# Editing a nanobody against a Nocardia HNH nuclease domain-containing protein

Target, an HNH nuclease domain-containing protein from Nocardia (possibly a single domain of it): MSTWPKSRPRSPRRRYTGATPAVLMLVKSRAGGRCERCAAPIPTTAEVHHRIPRGMGGTRDPRVNRPSALVVLCPQCHRRIESYREKARLDGWLVRRTSNPAEVAIESRLHGRVLLADDGSVVSVGGDAA

Starting nanobody, numbered sequentially rather than by an antibody scheme: QVQLVESGGGLVQAGDSLRLSCAASGRTSIFPLMGWFRQAPGKERERVASISSNGRYTDYADSVKGRFTISRDNAKRTLYLQMNTLKPEDTAVYYCAAPGLFDLHYWGQGTQVTVSS

Modelled complex:
Amino acid sequence: MSTWPKSRPRSPRRRYTGATPAVLMLVKSRAGGRCERCAAPIPTTAEVHHRIPRGMGGTRDPRVNRPSALVVLCPQCHRRIESYREKARLDGWLVRRTSNPAEVAIESRLHGRVLLADDGSVVSVGGDAA
Amino acid sequence: QVQLVESGGGLVQAGDSLRLSCAASGRTSIFPLMGWFRQAPGKERERVASISSNGRYTDYADSVKGRFTISRDNAKRTLYLQMNTLKPEDTAVYYCAAPGLFDLHYWGQGTQVTVSS
């Protein structure tokens, strides 16, 4: 049974440099229990990938933790993105720090070719991803 | 001001078909996950079916698999539920739903489906 979003996540953390629980829930609900790149079903504890690489120690740029900057990936797609970084950037799975993730389309088997909006919706910009 | 409005419910006999519709308004972007829920008298609301943003990936409750089909038309911002081979156990108020923002989920007001034996 796929995971449906709850109205409110559990208690917030006291100090936090990553995405809030509400944002993570929204991103996971957008993925609907599937990898956003290949659409394969994944466990409900699937990890969230940052499209803007953060490096060691992270960053305080709030753009990197908005729904447009976050995607759900299966382990195989995560490894592929890390192994083929230029292709991943061309397909929108990696976004340069100078770019707005909400303006860089992803090539998604789950959604098609879309922009990811910060309200959790998607905006189609062409045909389906291959 | 997002609104979801269900239609197409009614009274039918066992074995009949119905098609429910849910019109979404108030936004031009596509909800990435949409679904149908139902609530029978005295029971908790249960998920019936869900569908991905591009319509290619669906999931169904076991009780409706093979009988119900969820689909969507993103150009019309409309979600559908085709219900075939209806049974009295399918009697419920049917709700359209989408994930919300700011801790809210969007629900329609519901449409009644009544299946007599």

All structures, and every verdict on whether an edit strengthened, weakened or preserved binding, were computed rather than measured.

## Candidate 1: valine in place of Ile30

Valine at the binder's CDR1 position 30 was predicted to impair binding. Ile30 had rested against the target's strand residue Val122, with a hydrogen bond joining their backbones. The candidate could not be placed reliably, leaving it unclear why so small a change mattered. The starting design was kept.

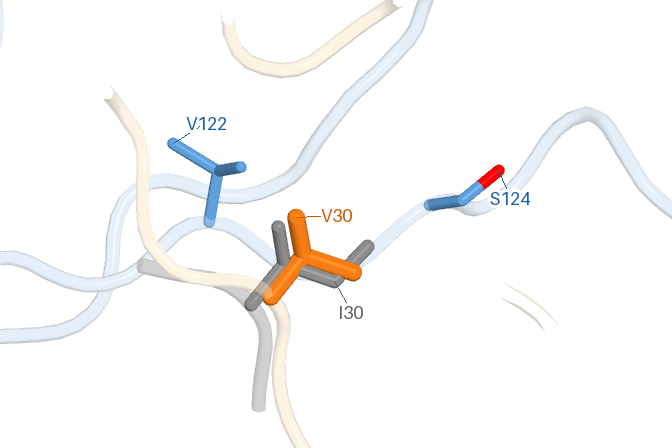
Valine in place of Ile30 near the target's Val122 and Ser124, with the old side chain gray, the new one orange and target residues blue. In every panel, a dashed line is a polar contact in that particular model; the text counts only contacts that most of the models share.

## Candidate 2: tyrosine in place of Pro32

Tyrosine at CDR1 position 32 was predicted to be very harmful, and was dropped. Pro32 had nestled against the target's Arg30, Gly120 and Ser121, between a helix and a strand. No dependable pose emerged. A large aromatic ring may not have fitted there, or the loop may have needed proline's rigidity.

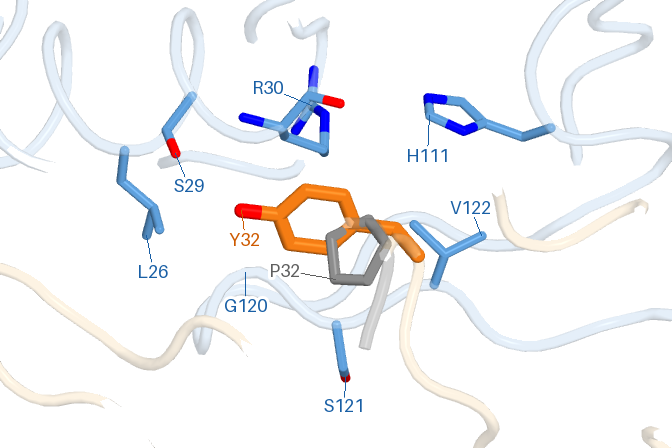
Tyrosine in place of Pro32, with the target's Arg30, Gly120 and Ser121.

## Candidate 3: lysine in place of Ser29, tyrosine in place of Leu33

Together, these CDR1 edits were predicted to diminish binding. The binder's Ser29 had hydrogen-bonded to the target's Ser121, while Leu33 had only grazed the target's own Ser29. Either larger side chain could have crowded the interface, but the pose was too uncertain to tell. Neither was kept.

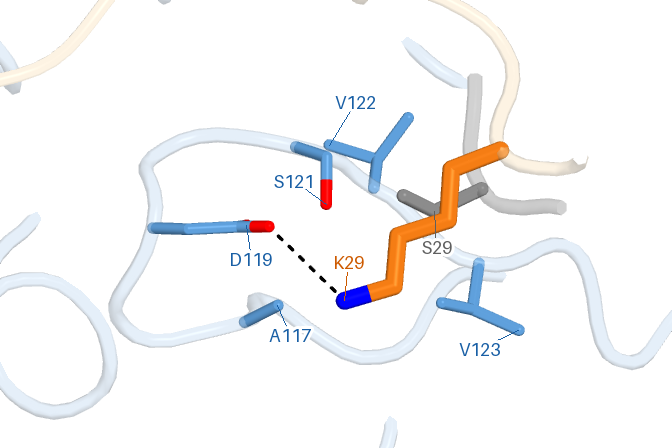
Lysine in place of the binder's Ser29, with the target's Asp119, Ser121 and Val123.

## Candidate 4: threonine in place of Tyr57, isoleucine in place of Leu104

This pair was predicted to impair binding severely and was discarded. In CDR2, Tyr57 had lain against the target's Arg34, Ala39 and Leu110, whereas Leu104 in CDR3 had no consistent contact. The candidate lacked a trustworthy pose. Losing the broad ring seemed the likelier cause, though the edits were not separated.

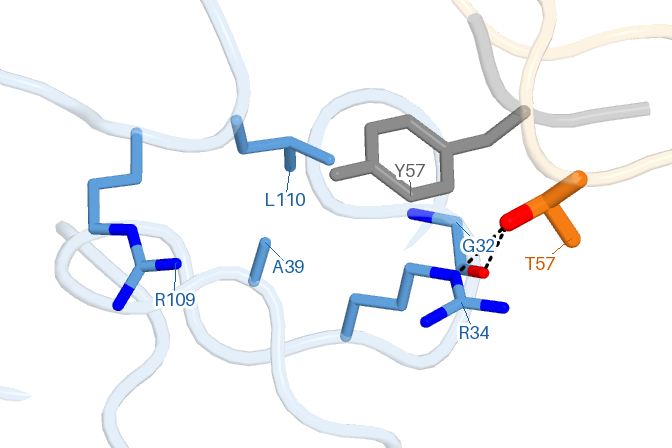
Threonine in place of Tyr57, with the target's Arg34, Ala39 and Leu110.

## Candidate 5: leucine in place of Ile30, isoleucine in place of Asp103

These edits were predicted to be harmless but offered no gain, so the starting design stood. Leu30 kept the backbone hydrogen bond to the target's Val122 without isoleucine's packing. In CDR3, position 103 traded a glancing contact with the target's Ser7 for equally faint ones with Ala22 and Met25.

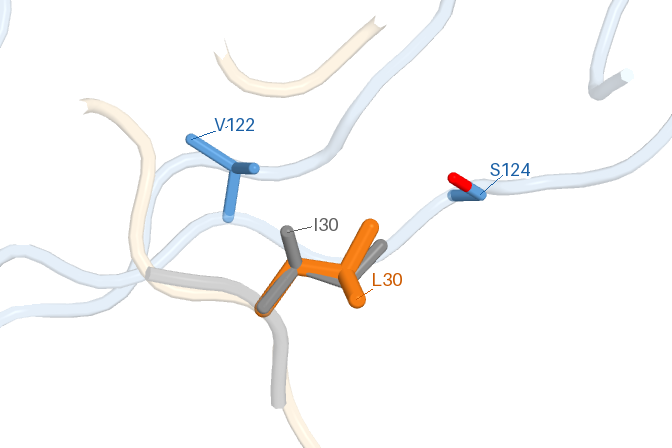
Leucine in place of Ile30, with the target's Val122 and Ser124.

## Candidate 6: glycine in place of Ser29

Glycine at the binder's position 29 was predicted to boost binding greatly, and this became the best design so far. The hydrogen bond to the target's Ser121 now came from the backbone instead of a side chain, and the binder's Arg27 gained packing against the target's Asp119. Small, flexible glycine probably let CDR1 settle closer to the strand.

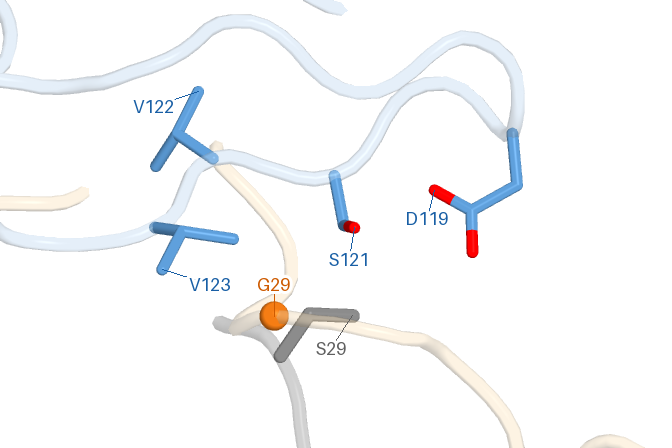
Glycine in place of the binder's Ser29, with the target's Asp119, Ser121 and Val122.

## Candidate 7: phenylalanine in place of Thr28, tryptophan in place of Pro99

A steep loss of binding was predicted for these aromatic edits, and neither was kept. Thr28 in CDR1 had hydrogen-bonded to the target's Asp119 through both backbone and side chain, and Pro99 in CDR3 had sat against the target's Trp4 and Pro5. No reliable pose remained. Phenylalanine lacks threonine's hydroxyl and tryptophan is far bulkier than proline, so either could have been responsible.

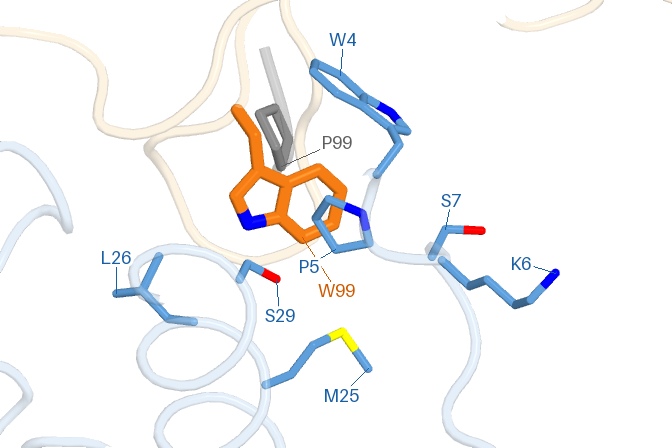
Tryptophan in place of Pro99, with the target's Trp4, Pro5 and Ser29.

## Candidate 8: leucine in place of Ile30

Made alone on the Gly29 design, this edit was predicted to leave binding about the same and was not adopted. The backbone bond to the target's Val122 survived, while packing there disappeared, as did the hydrogen bond from the binder's Ser53 to the target's His111. That packing thus seemed dispensable, making its loss a poor explanation for valine's earlier result.

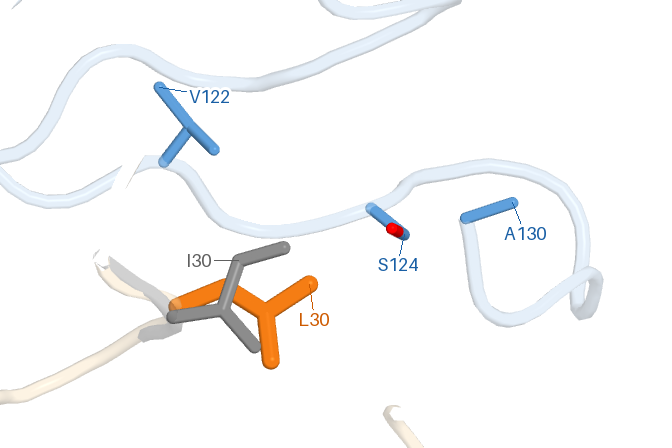
Leucine in place of Ile30, with the target's Val122, Ser124 and Ala130.

## Candidate 9: proline in place of Leu33, glutamate in place of Asp103

The combination was predicted to be harmful and was set aside. Leu33 had packed against the target's Trp4 and Pro5, whereas proline met the helix at Ser29 and Arg30. The binder's Asp103 had formed a salt bridge with the target's Arg8, which the longer glutamate did not maintain. New contact between the binder's Leu104 and the target's Met25 apparently could not compensate.

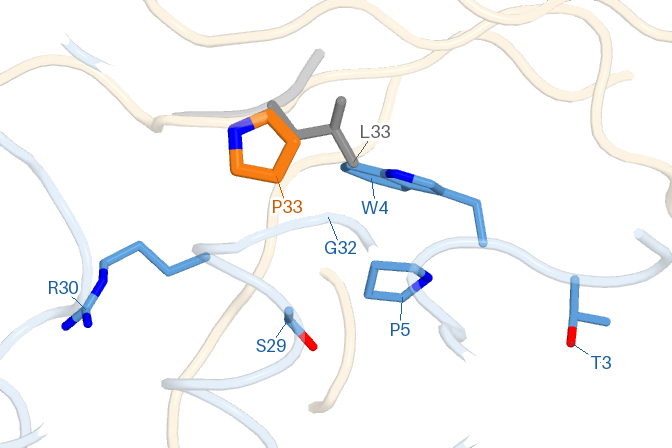
Proline in place of Leu33, with the target's Trp4, Pro5, Ser29 and Arg30.

## Candidate 10: proline in place of Leu104, valine in place of His105

These neighboring CDR3 edits were predicted to improve binding, giving a new best design so far. Leu104 had made no lasting contact, but proline packed against the target's Pro5 and Ser7. Valine pressed against the target's Trp4 and Pro5, which histidine had only brushed. The binder's Leu101 also reached the target's helical Ala22 and Val23. Compact nonpolar residues plausibly suited the target's N-terminal rings, though the credit belonged to the pair.

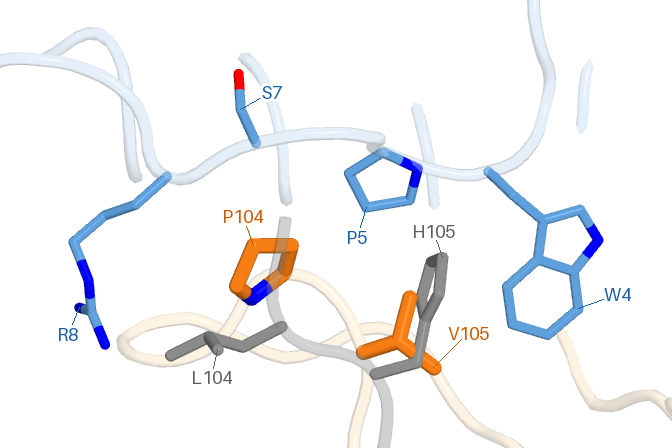
Proline in place of Leu104 and valine in place of His105, with the target's Trp4, Pro5 and Ser7.

## Candidate 11: threonine in place of Leu33, glycine in place of Tyr57

Binding was predicted to diminish sharply with these edits, which were rejected. Thr33 exchanged leucine's packing against the target's Trp4 and Ser29 for hydrogen bonding to the backbone of Ser29 and Arg30. Gly57 retained only a faint touch on the target's Arg34. The binder shifted, and its Phe37, Ala97 and Pro99 lost hold of the target's Trp4. Polar bonds seemed a poor trade for so much nonpolar contact.

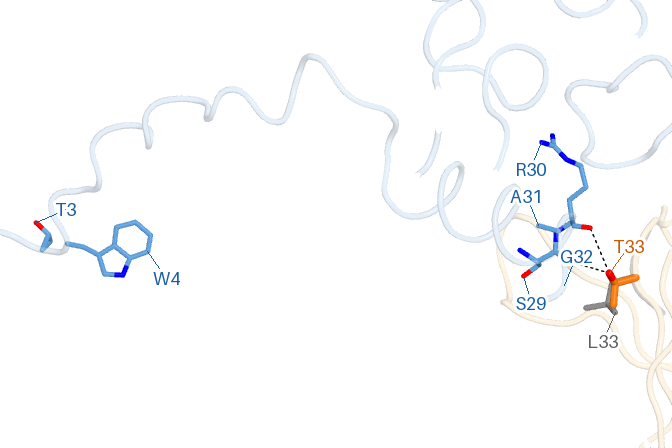
Threonine in place of Leu33, with the target's Trp4, Ser29 and Arg30.

## Candidate 12: serine in place of Gly29

Restoring serine was predicted to be very harmful, so glycine stayed. Serine again bonded to the target's Ser121 through its side chain, and the binder's Pro32 gained packing there. However, the binder's Arg27 and Thr28 lost their hydrogen bonds to the target's Asp119. Even a small side chain at position 29 appeared to disturb its neighbors' grip.

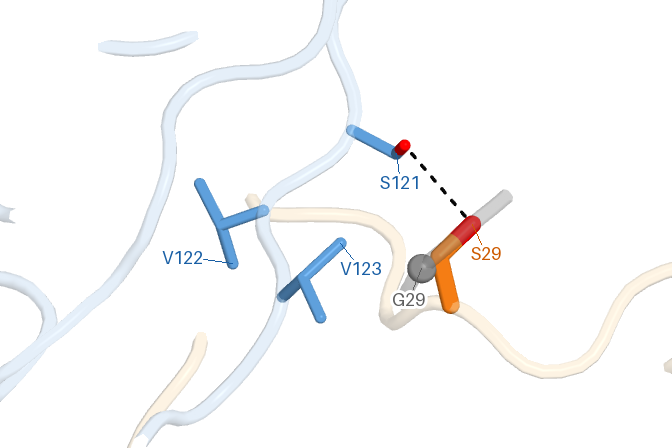
Serine in place of Gly29, with the target's Ser121, Val122 and Val123.

## Candidate 13: proline in place of Phe31, phenylalanine in place of Tyr57

This pair was predicted to impair binding and was not retained. Phe31 in CDR1 had no regular target contact, and proline only skimmed the target's Ser121. Phe57 covered the target's Arg34, Ala39 and Leu110 as tyrosine had. The contacts did not explain the loss, which might have come from a constrained loop or the missing hydroxyl.

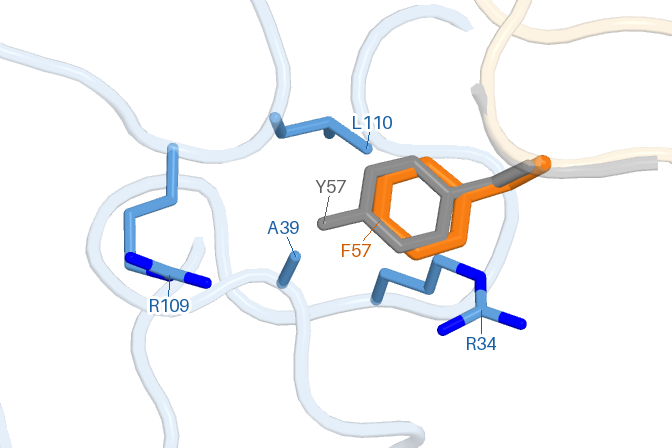
Phenylalanine in place of Tyr57, with the target's Arg34, Ala39 and Leu110.

## Candidate 14: methionine in place of Arg27

Methionine at CDR1 position 27 was predicted to be harmless, without displacing the best design so far. It lost arginine's hydrogen bond to the backbone of the target's Asp119 but still packed against Asp119 and Ser121, while the binder's Thr28 gained contact with the target's Ala117. A long side chain seemed sufficient here, even without a positive charge.

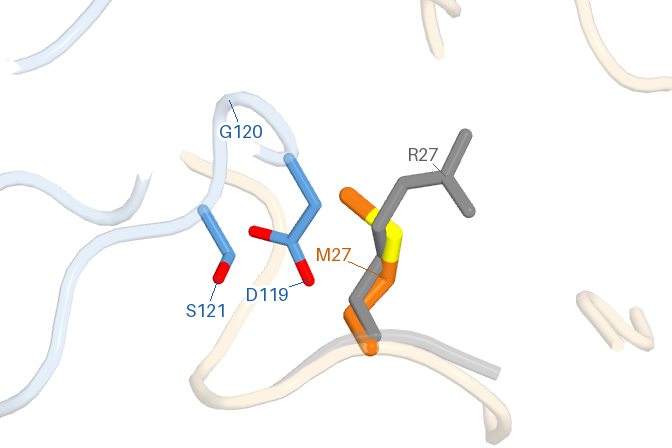
Methionine in place of Arg27, with the target's Asp119, Gly120 and Ser121.

## Candidate 15: leucine in place of Ser52, lysine in place of Arg56

These CDR2 edits were predicted to be helpful, and both entered the best design so far. Ser52 had hardly reached the target's Leu110, whereas leucine packed against the target's Gly32. Lysine lost arginine's slight contact with the target's Arg109, and the binder's Thr28 gained packing on the target's Val123. Leucine may have filled space beside the target's glycine, but neither edit was tested alone.

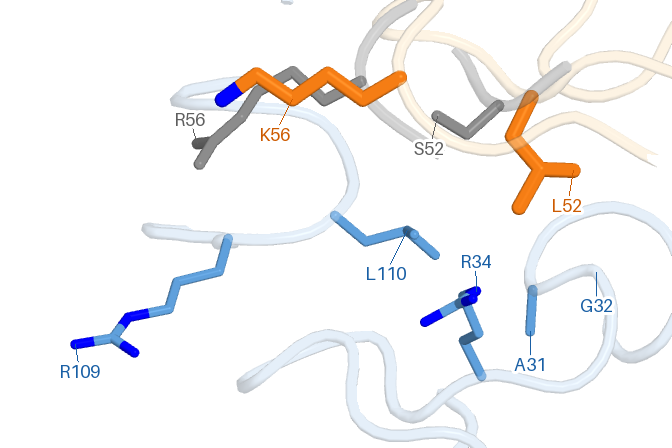
Leucine in place of Ser52 and lysine in place of Arg56, with the target's Gly32, Arg109 and Leu110.

## Candidate 16: proline in place of Phe31, phenylalanine in place of Tyr57

Repeated on the updated design, these edits were again predicted to diminish binding and were left out. Pro31 once more just grazed the target's Ser121, and Phe57 preserved the packing on the target's Arg34, Ala39 and Leu110. The cause remained unresolved.

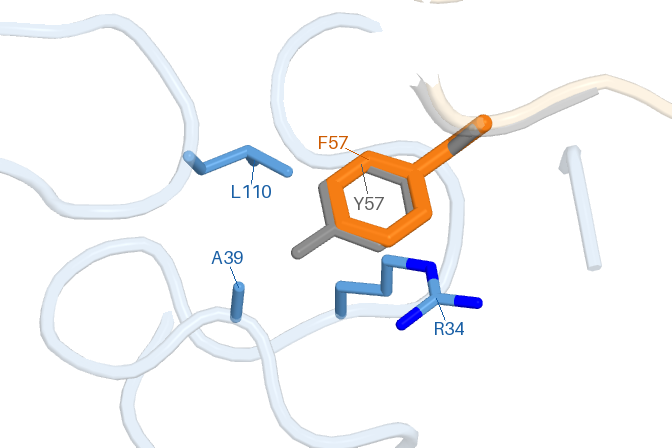
Phenylalanine in place of Tyr57, beside the target's Arg34, Ala39 and Leu110.

## Candidate 17: threonine in place of Ser53

Threonine at CDR2 position 53 was predicted to preserve binding, and serine was retained. It kept the hydrogen bond to the target's His111 and added packing there, while the binder's Pro32 gained contact with the target's Gly120 and Ser121. Either small hydroxyl-bearing residue seemed to serve, and the extra contacts brought no clear benefit.

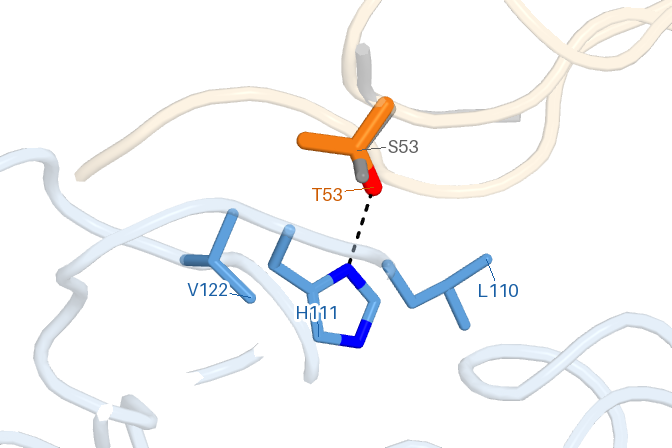
Threonine in place of Ser53, with the target's Leu110, His111 and Val122.

## Candidate 18: serine in place of Asp59

This CDR2 edit was predicted to impair binding severely and was dropped. Asp59 had only brushed the target's Met1, and serine lightly touched the target's Ser29 and Gly32. Yet the pose moved, and the binder's Thr28 and Gly29 lost their hydrogen bonds to the target's Asp119 and Ser121. Aspartate may have helped orient the binder, although its own contacts did not show how.

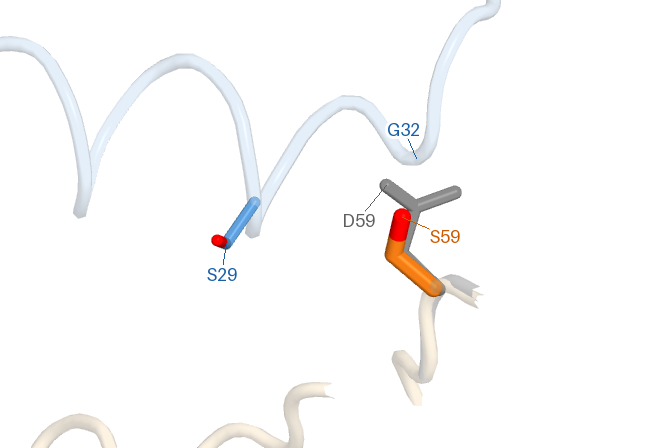
Serine in place of Asp59 near the target's Ser29 and Gly32, with the old binder laid onto the new pose.

## The final design

Candidate 15 was the best overall, carrying Gly29, Leu52, Lys56, Pro104 and Val105. It had a confidently modelled interface and was predicted to bind far better than the starting nanobody.

Final sequence: QVQLVESGGGLVQAGDSLRLSCAASGRTGIFPLMGWFRQAPGKERERVASILSNGKYTDYADSVKGRFTISRDNAKRTLYLQMNTLKPEDTAVYYCAAPGLFDPVYWGQGTQVTVSS

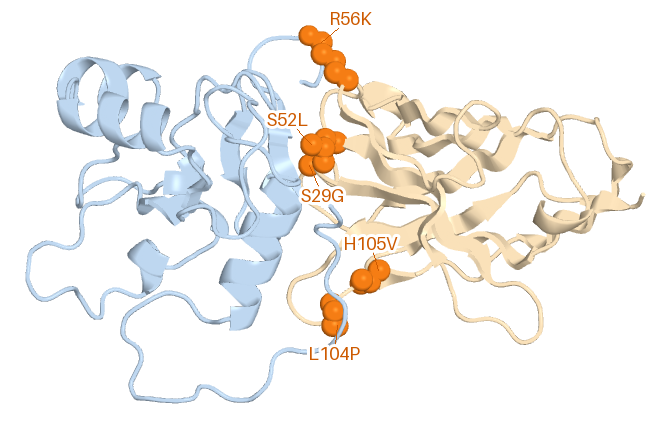
The whole final complex, with the target pale blue, the binder pale orange and side chains that differ from the start as orange spheres.

## What this target wants from a binder

The predictions favored a CDR1 lying close along the target's Asp119 to Val123. The clearest preference was glycine at binder position 29, flanked by hydrogen bonds from Thr28 and the backbone of Ile30. Position 30 accepted leucine but not valine, position 27 accepted methionine, and compact Pro32 was strongly preferred to tyrosine.

Around the target's Trp4 and Pro5, the predictions favored nonpolar cover from the binder's Leu33, framework Phe37, Ala97, Pro99 and the jointly introduced Pro104 and Val105, with Leu101 against the target's helix. In CDR2, they favored Leu52 together with Lys56, serine or threonine at 53 facing the target's His111, and Tyr57 across the target's Arg34, Ala39 and Leu110.

The clearest edits to avoid were serine at binder position 29, valine at 30, tyrosine at 32 and serine at 59, despite Asp59's scant contact. Replacing Thr28, Phe31, Leu33, Tyr57 or Pro99 was also disfavored, though each was changed only alongside another edit.